The site on this bacterial DUF4411 family protein posed a mixed chemical problem. Its helices and loops offered hydrophobic side chains among many acidic residues and several arginines, so a binder had to cover nonpolar surface while accommodating the charges around it.

Target sequence: MDLREGPSTRIDLEEDVDVDLLRRVIEEGYARDLTDQEIEIIGRDPFLISHALKSPDQRCVVTAEISKPSKQRANRKVPDVCNDFGIRPMDSF

Starting binder, a 119-residue nanobody: QVQLVESGGGLVQAGGSLRLSCAASGSIPPTNIMGWYRQAPGKQRELVAAIFGGVYAHYADSVKGRFTISRDNAKNTVYLQMNSLKPGDTAVYYCNLSGSDGGDYENYWGQGTQVTVSS

Backbone model:
Amino acid sequence: MDLREGPSTRIDLEEDVDVDLLRRVIEEGYARDLTDQEIEIIGRDPFLISHALKSPDQRCVVTAEISKPSKQRANRKVPDVCNDFGIRPMDSF
Amino acid sequence: QVQLVESGGGLVQAGGSLRLSCAASGSIPPTNIMGWYRQAPGKQRELVAAIFGGVYAHYADSVKGRFTISRDNAKNTVYLQMNSLKPGDTAVYYCNLSGSDGGDYENYWGQGTQVTVSS
Repeated sequence: MDLREGPSTRIDLEEDVDVDLLRRVIEEGYARDLTDQEIEIIGRDPFLISHALKSPDQRCVVTAEISKPSKQRANRKVPDVCNDFGIRPMDSF
Repeated sequence: QVQLVESGGGLVQAGGSLRLSCAASGSIPPTNIMGWYRQAPGKQRELVAAIFGGVYAHYADSVKGRFTISRDNAKNTVYLQMNSLKPGDTAVYYCNLSGSDGGDYENYWGQGTQVTVSS
């Protein structure tokens, strides 16, 4: 999973996390009452998505995951979470 | 309502180590992010480290490789292990908990603990 600004500029993940945006991605994208097992399934995905959320019109997330809109909570796929926030998901191919 | 109590600050020589602790009590949201911020005189408060769950940490660039954030098994106490301290790390360090409480977004802050690194 990769973060980009504009059509081809790769963004290094050395930016500070915006904790308010990270919280929004976790709670609104996944759930407000995640179990420890669910947190392990989600992993670091919310961190990258939160960086894209800093500039959703200019940043996109590159992922190999395939959209599955029926998945819920920790099983939600990155493209589906991105779409909830107006972030464009891009194919890794 | 969440209360945060920091401890472990103090005076230390450059190259030394300190371990900060933050104990959270009260109505702790089940899903939360805990972290450490710091503020030096005349500067804005900055993120030092944040932790999601027990293991998913983020570090400010200036502390990577020197500081480690961790959280205990109960997830109510967070620690900051600070190694290879530099005078530039001198600041008041604040614990933070961010989460929803009854549907409302909440940010909780501790009182702060002073860390002073002498050359």

Every structure and binding outcome here came from computational prediction, not from experiment. Residues are numbered sequentially along each chain, without an antibody numbering scheme. In each trial, a script edited the parent, meaning the best design so far.

## Trial 1: F52I, S98M

Carrying F52I and S98M, the binder was predicted to bind more weakly than the parent. In CDR2, F52 had packed against target I26, I39 and F47; isoleucine kept these and added L22. In CDR3, M98 packed on target V19 and D20, which serine had only grazed, while binder N107 lost its hydrogen bond to D20. That loss or the missing aromatic ring may have outweighed the new packing.

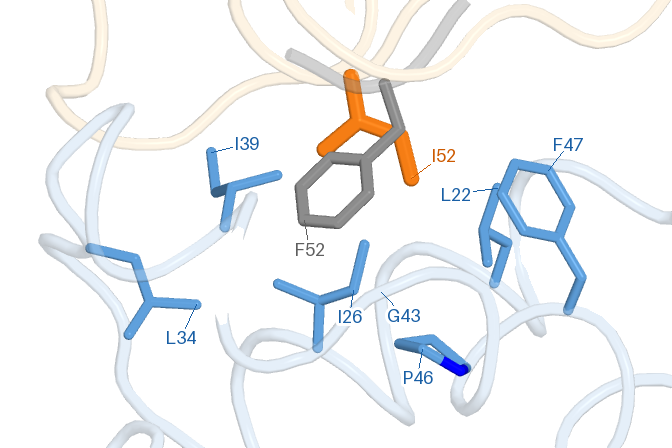
F52I is shown near target L22, I26, I39 and F47, with the old side chain gray, the new one orange and target residues blue. Throughout, dashed lines are the polar contacts of just the one model drawn; the discussion ignores those that don't recur across predictions.

## Trial 2: I33L, H58I

I33L with H58I seemed to diminish predicted affinity sharply. I33, in CDR1, had rested on target V19, L22, R23 and I26, but in a shifted pose leucine met V17 and F47 instead. In CDR2, isoleucine could not reproduce the hydrogen bond from H58 to the target V17 backbone. Either edit could have displaced the binder.

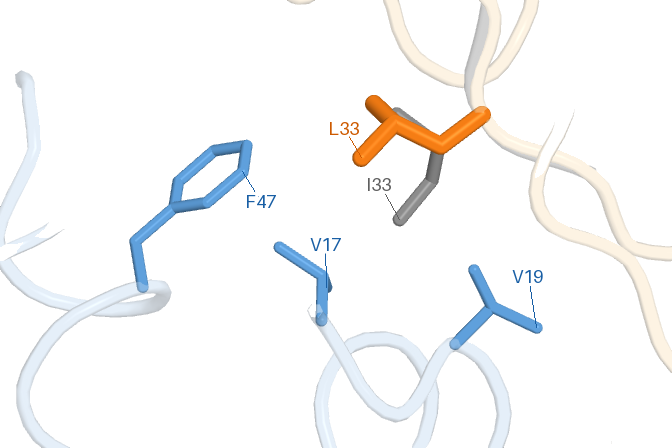
I33L is shown near target V17, V19 and F47, with the old binder laid onto the new pose.

## Trial 3: T31N, H58D

For this binder, T31N with H58D greatly hindered modelled binding. T31, in CDR1, had hydrogen-bonded to the backbone of target R32, D33 and L34; asparagine packed there and bonded to the A31 backbone instead. D58 lost histidine's bond to target V17 and its packing on D16. A carboxylate plausibly suited that acidic loop poorly, although its effect was not isolated.

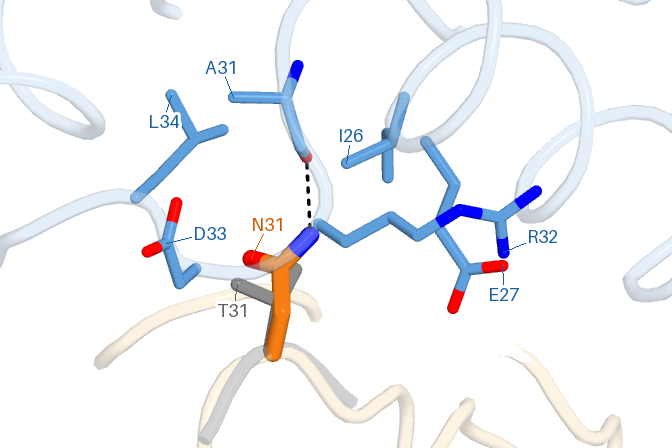
T31N is shown beside target A31, R32, D33 and L34.

## Trial 4: Y56W, A57V, G99N, S100L

The predicted effect of Y56W, A57V, G99N and S100L was a large reduction in binding. No reliable pose emerged. In the parent's CDR2, Y56 had lain against target I39, E40, G43, R44 and F47, and the A57 backbone had bonded to R44. In CDR3, G99 had brushed the target and S100 had bonded to its E27 and R32. All four residues grew, so crowding was a possible cause.

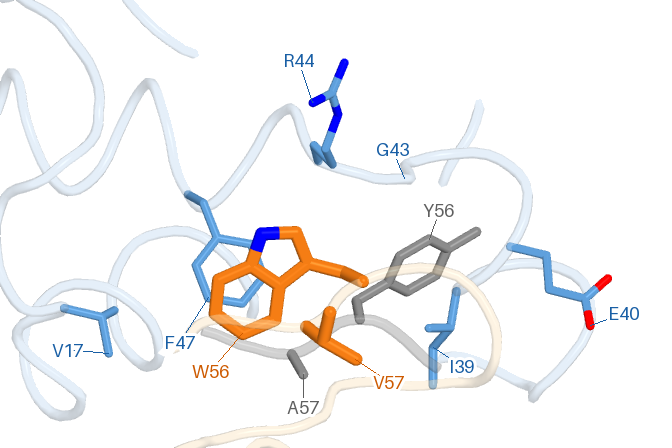
Y56W and A57V are shown with target I39, E40, G43, R44 and F47.

## Trial 5: T31N, Y105P

Versus the parent, the T31N and Y105P variant was predicted to bind about equally well, and it was not kept. N31 retained backbone hydrogen bonds to target D33 and L34. In CDR3, proline gave up Y105's bond to target D20 and most of its contact with R23, suggesting that the tyrosine was dispensable. The result also pointed toward H58D as the main liability in trial 3.

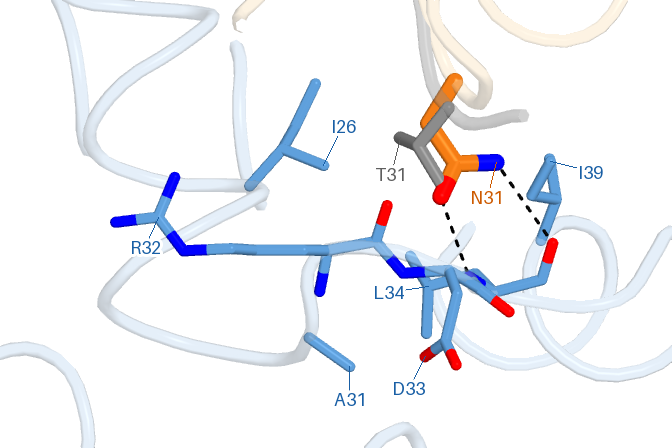
T31N is shown next to target R32, D33 and L34.

## Trial 6: G53A

Carrying G53A, the binder formed a far weaker predicted interaction than the parent. The added methyl group in CDR2 packed on target I39, which glycine had scarcely reached. However, binder I33 lost target I26, and binder Y56 lost its packing and backbone bond at target E40. The loop probably needed glycine's small size or backbone freedom to seat its neighbors.

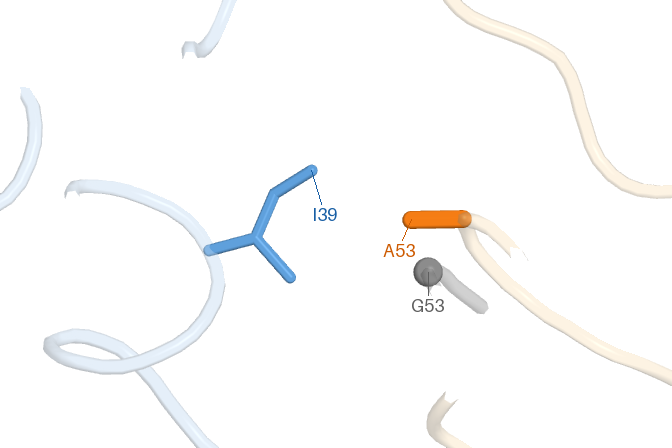
G53A is shown beside target I39.

## Trial 7: P30G

P30G seemed to diminish predicted affinity. This CDR1 position hardly met the target, brushing its D33 as proline and L34 as glycine. The contacts did not explain the decline, though glycine may have made the loop too flexible.

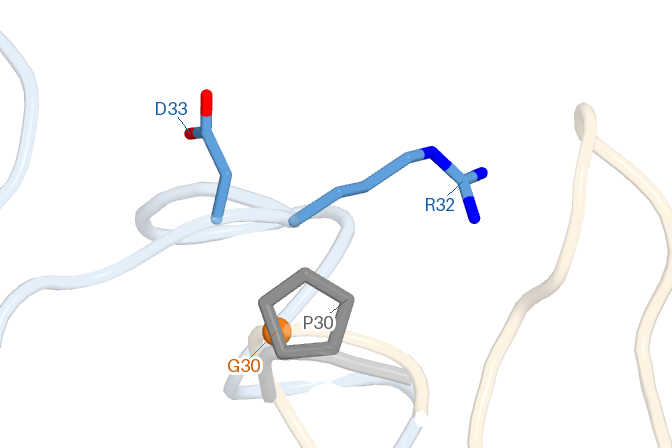
P30G is shown near target R32 and D33.

## Trial 8: N107L

For this binder, N107L hindered modelled binding. The CDR3 asparagine had hydrogen-bonded to target D20, whereas leucine made no lasting contact. A nonpolar side chain had nothing to offer the carboxylate, which likely accounted for the loss.

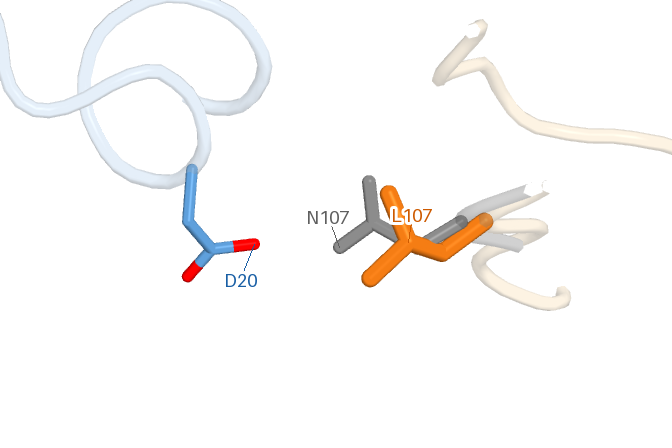
N107L is shown with target D20.

## Trial 9: S100A

The predicted effect of S100A on binding was about neutral, so the parent stayed. Removing the hydroxyl cost hydrogen bonds to target E27 and R32, but the backbone bond to E27 survived. Binder K64 also gained a salt bridge with target E14. Either the hydroxyl contributed little or the new bridge compensated.

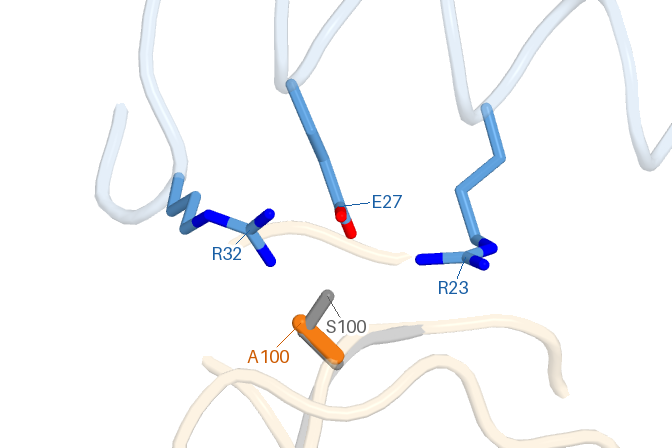
S100A is shown near target R23, E27 and R32.

## Trial 10: Y105W

Versus the parent, the Y105W variant was predicted to be a much weaker binder. Tryptophan still packed on target R23, but the bonds from binder positions 105 and 107 to target D20 both vanished. Since proline had been tolerated without the tyrosine's bond, the likelier problem was the larger ring disturbing N107.

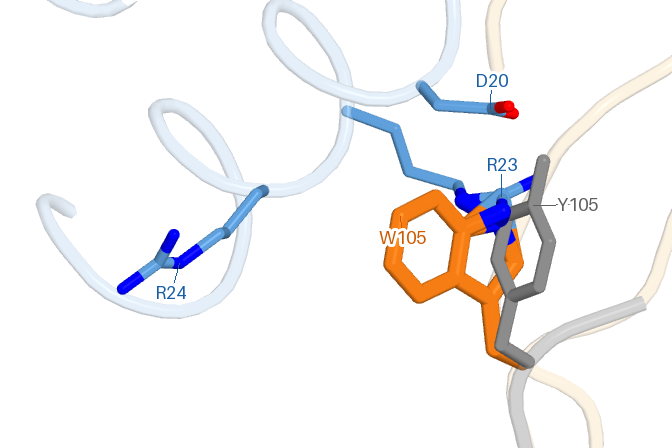
Y105W is shown near target D20, R23 and R24.

## Trial 11: F52W

Carrying F52W, the binder was predicted to bind more strongly, and it became the new parent. Tryptophan kept phenylalanine's contacts with target I26, I39 and F47 and extended to I42 and P46. The broader ring apparently filled this hydrophobic patch better, even though binder Y56 stopped packing on target E40.

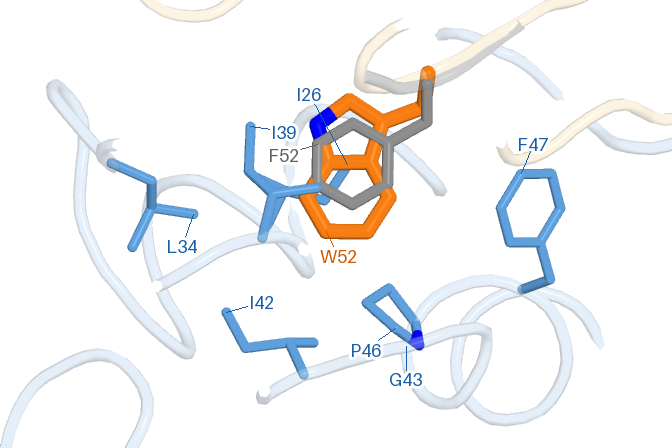
F52W is shown among target I26, I39, I42, P46 and F47.

## Trial 12: I33Q, W52I, H58I, Y105D

Together, I33Q, W52I, H58I and Y105D seemed to diminish predicted affinity severely. With no dependable pose, the new contacts were unknown. The edits made position 33 polar, shrank the tryptophan, removed histidine's hydrogen-bonding ring and put an acid where Y105 now contacted target E27 and E28. Any of these could have contributed.

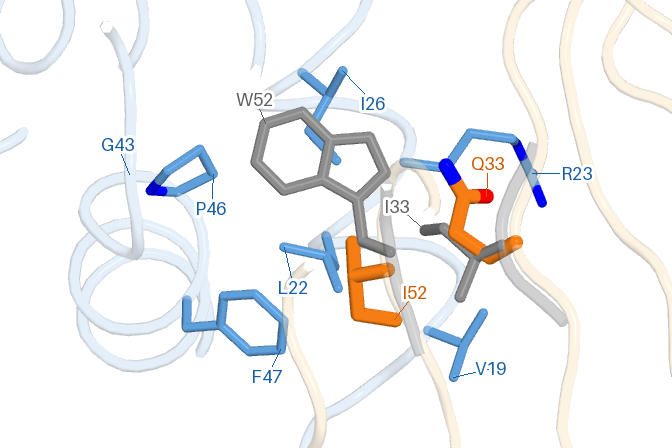
W52I and I33Q are shown near target V19, L22, I26 and F47, with the variant laid onto the parent's pose.

## Trial 13: I33N, S98K

For this binder, I33N with S98K greatly hindered modelled binding. The pose was again uncertain. Asparagine was a poor chemical match for the nonpolar target surface under I33, and lysine placed a positive charge where this parent's S98 had hydrogen-bonded to target R23. The two effects could not be separated.

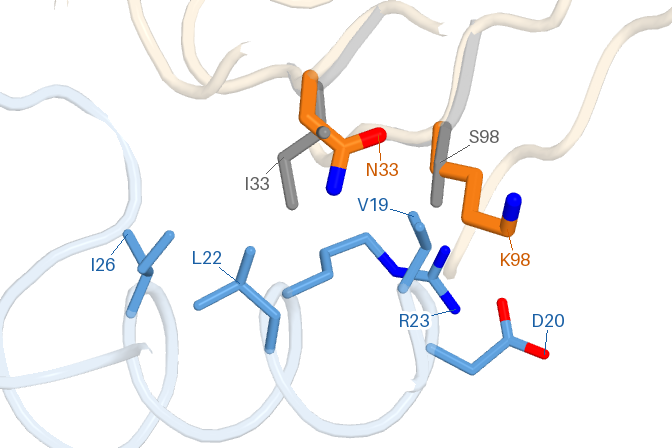
I33N and S98K are shown near target V19, D20, L22, R23 and I26, with the variant laid onto the parent's pose.

## Trial 14: T31Y, I33L, A50S, A57M

The predicted effect of T31Y, I33L, A50S and A57M was a steep reduction in binding. No pose could be trusted. Bulky residues replaced T31 beside the target R32 and D33 backbone and A57 beside target R44, while A50, in CDR2, turned polar near target V19. Every variant replacing I33 had now fared far worse, though always alongside other edits.

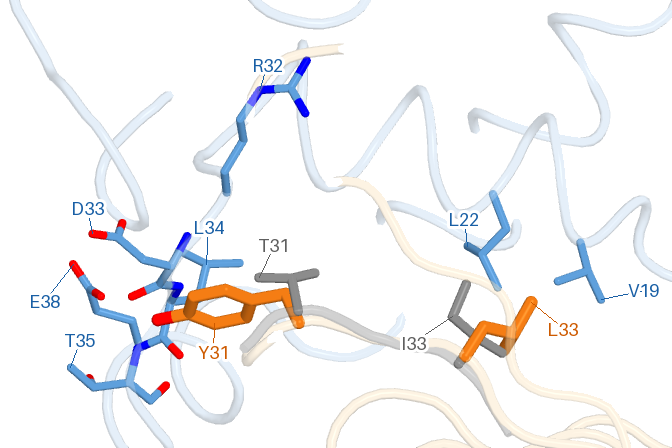
T31Y and I33L are shown near target V19, L22, R32, D33 and L34, with the variant laid onto the parent's pose.

## Trial 15: T31N, V55R

Versus the parent, the T31N and V55R variant was predicted to be the stronger binder, and both edits were kept. N31 traded threonine's bonds to the target R32 and D33 backbone for one to A31. In CDR2, V55 had made no consistent contact, but arginine formed a salt bridge with target E40, and binder Y56 packed on and bonded to the same glutamate. This charge pairing was a plausible source of the gain, although V55R was never tested alone.

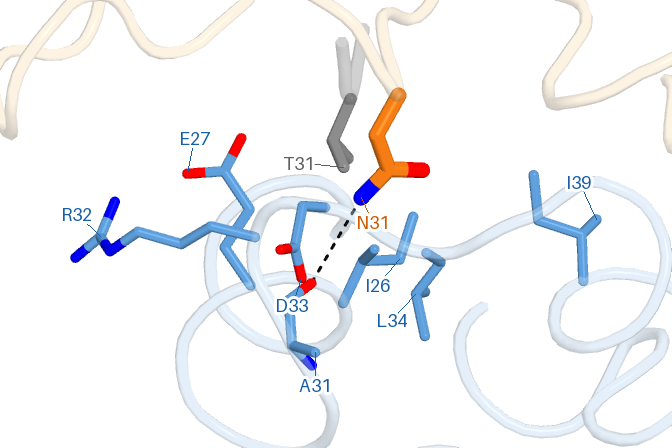
T31N is shown with target A31, R32, D33 and L34.

## Trial 16: P30S, G99R, S100T, Y105P

Carrying P30S, G99R, S100T and Y105P, the binder formed a stronger predicted interaction, and all four edits were carried forward. T100 exchanged serine's hydrogen bonds for packing on target R23 and I26, while the binder G102 backbone bonded to target E27. R99, like glycine, only skimmed the target, and S30 and P105 made no stable contact. Binder N31 moved its bond to the target L34 backbone. CDR3 may have settled into a better fit, but no single edit could be credited.

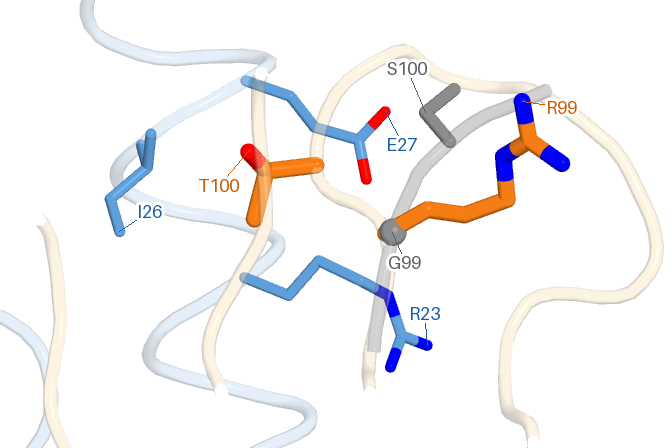
S100T and G99R are shown near target R23, I26 and E27, with the old binder laid onto the new pose.

## Trial 17: H58D, G102Y, E106R, N107D

H58D, G102Y, E106R and N107D together seemed to diminish predicted affinity. D58 again lacked the bond to target V17. In CDR3, Y102 packed on target R32 but lost glycine's backbone bond to E27. R106 replaced the glutamate's salt bridge to target R23 with one to E27, and D107 bridged to R23 instead. These two also sat near like charges, target R23 and D20 respectively, which may have offset their bridges.

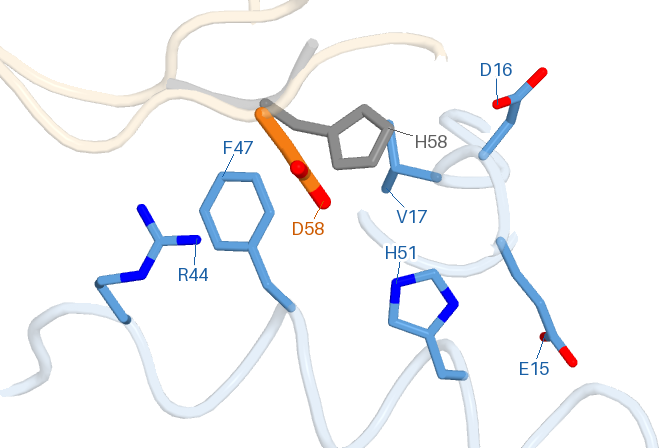
H58D is shown near target E15, D16, V17 and F47.

## What the target wants

The best design came from trial 16. It carried P30S, T31N, F52W, V55R, G99R, S100T and Y105P, and was predicted to bind far better than the start, with a confidently modelled interface.

Final sequence: QVQLVESGGGLVQAGGSLRLSCAASGSIPSNNIMGWYRQAPGKQRELVAAIWGGRYAHYADSVKGRFTISRDNAKNTVYLQMNSLKPGDTAVYYCNLSRTDGGDPENYWGQGTQVTVSS

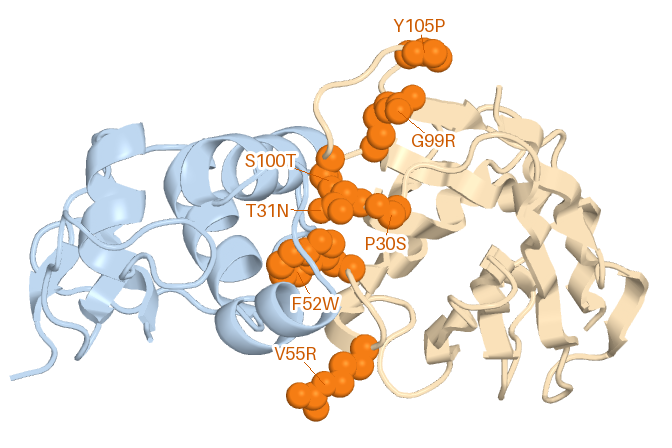
The final complex is shown with the target pale blue, the binder pale orange and side chains that differ from the start as orange spheres.

The predictions favored a hydrophobic center, with binder I33 on target V19, L22, R23 and I26, a broad aromatic at binder 52 over target I26, I39, I42, P46 and F47, and binder Y56 alongside. Tryptophan at 52 was the only edit to improve predicted binding on its own.

Around that center, they favored well-matched polar groups: a small hydrogen-bonding residue at binder 31 against the target loop backbone, H58 bonding to target V17, R55 paired with target E40, and E106 paired with target R23. Compact residues at binder 57, 100 and 102 accompanied backbone bonds or close packing, though much of this evidence came from combined edits.

The clearest changes to avoid in the binder were alanine at 53, tryptophan at 105, glycine at 30 and leucine at 107, each predicted to weaken binding by itself. Replacing I33 or H58, or adding a charge beside a like charge, also appeared in poorer designs.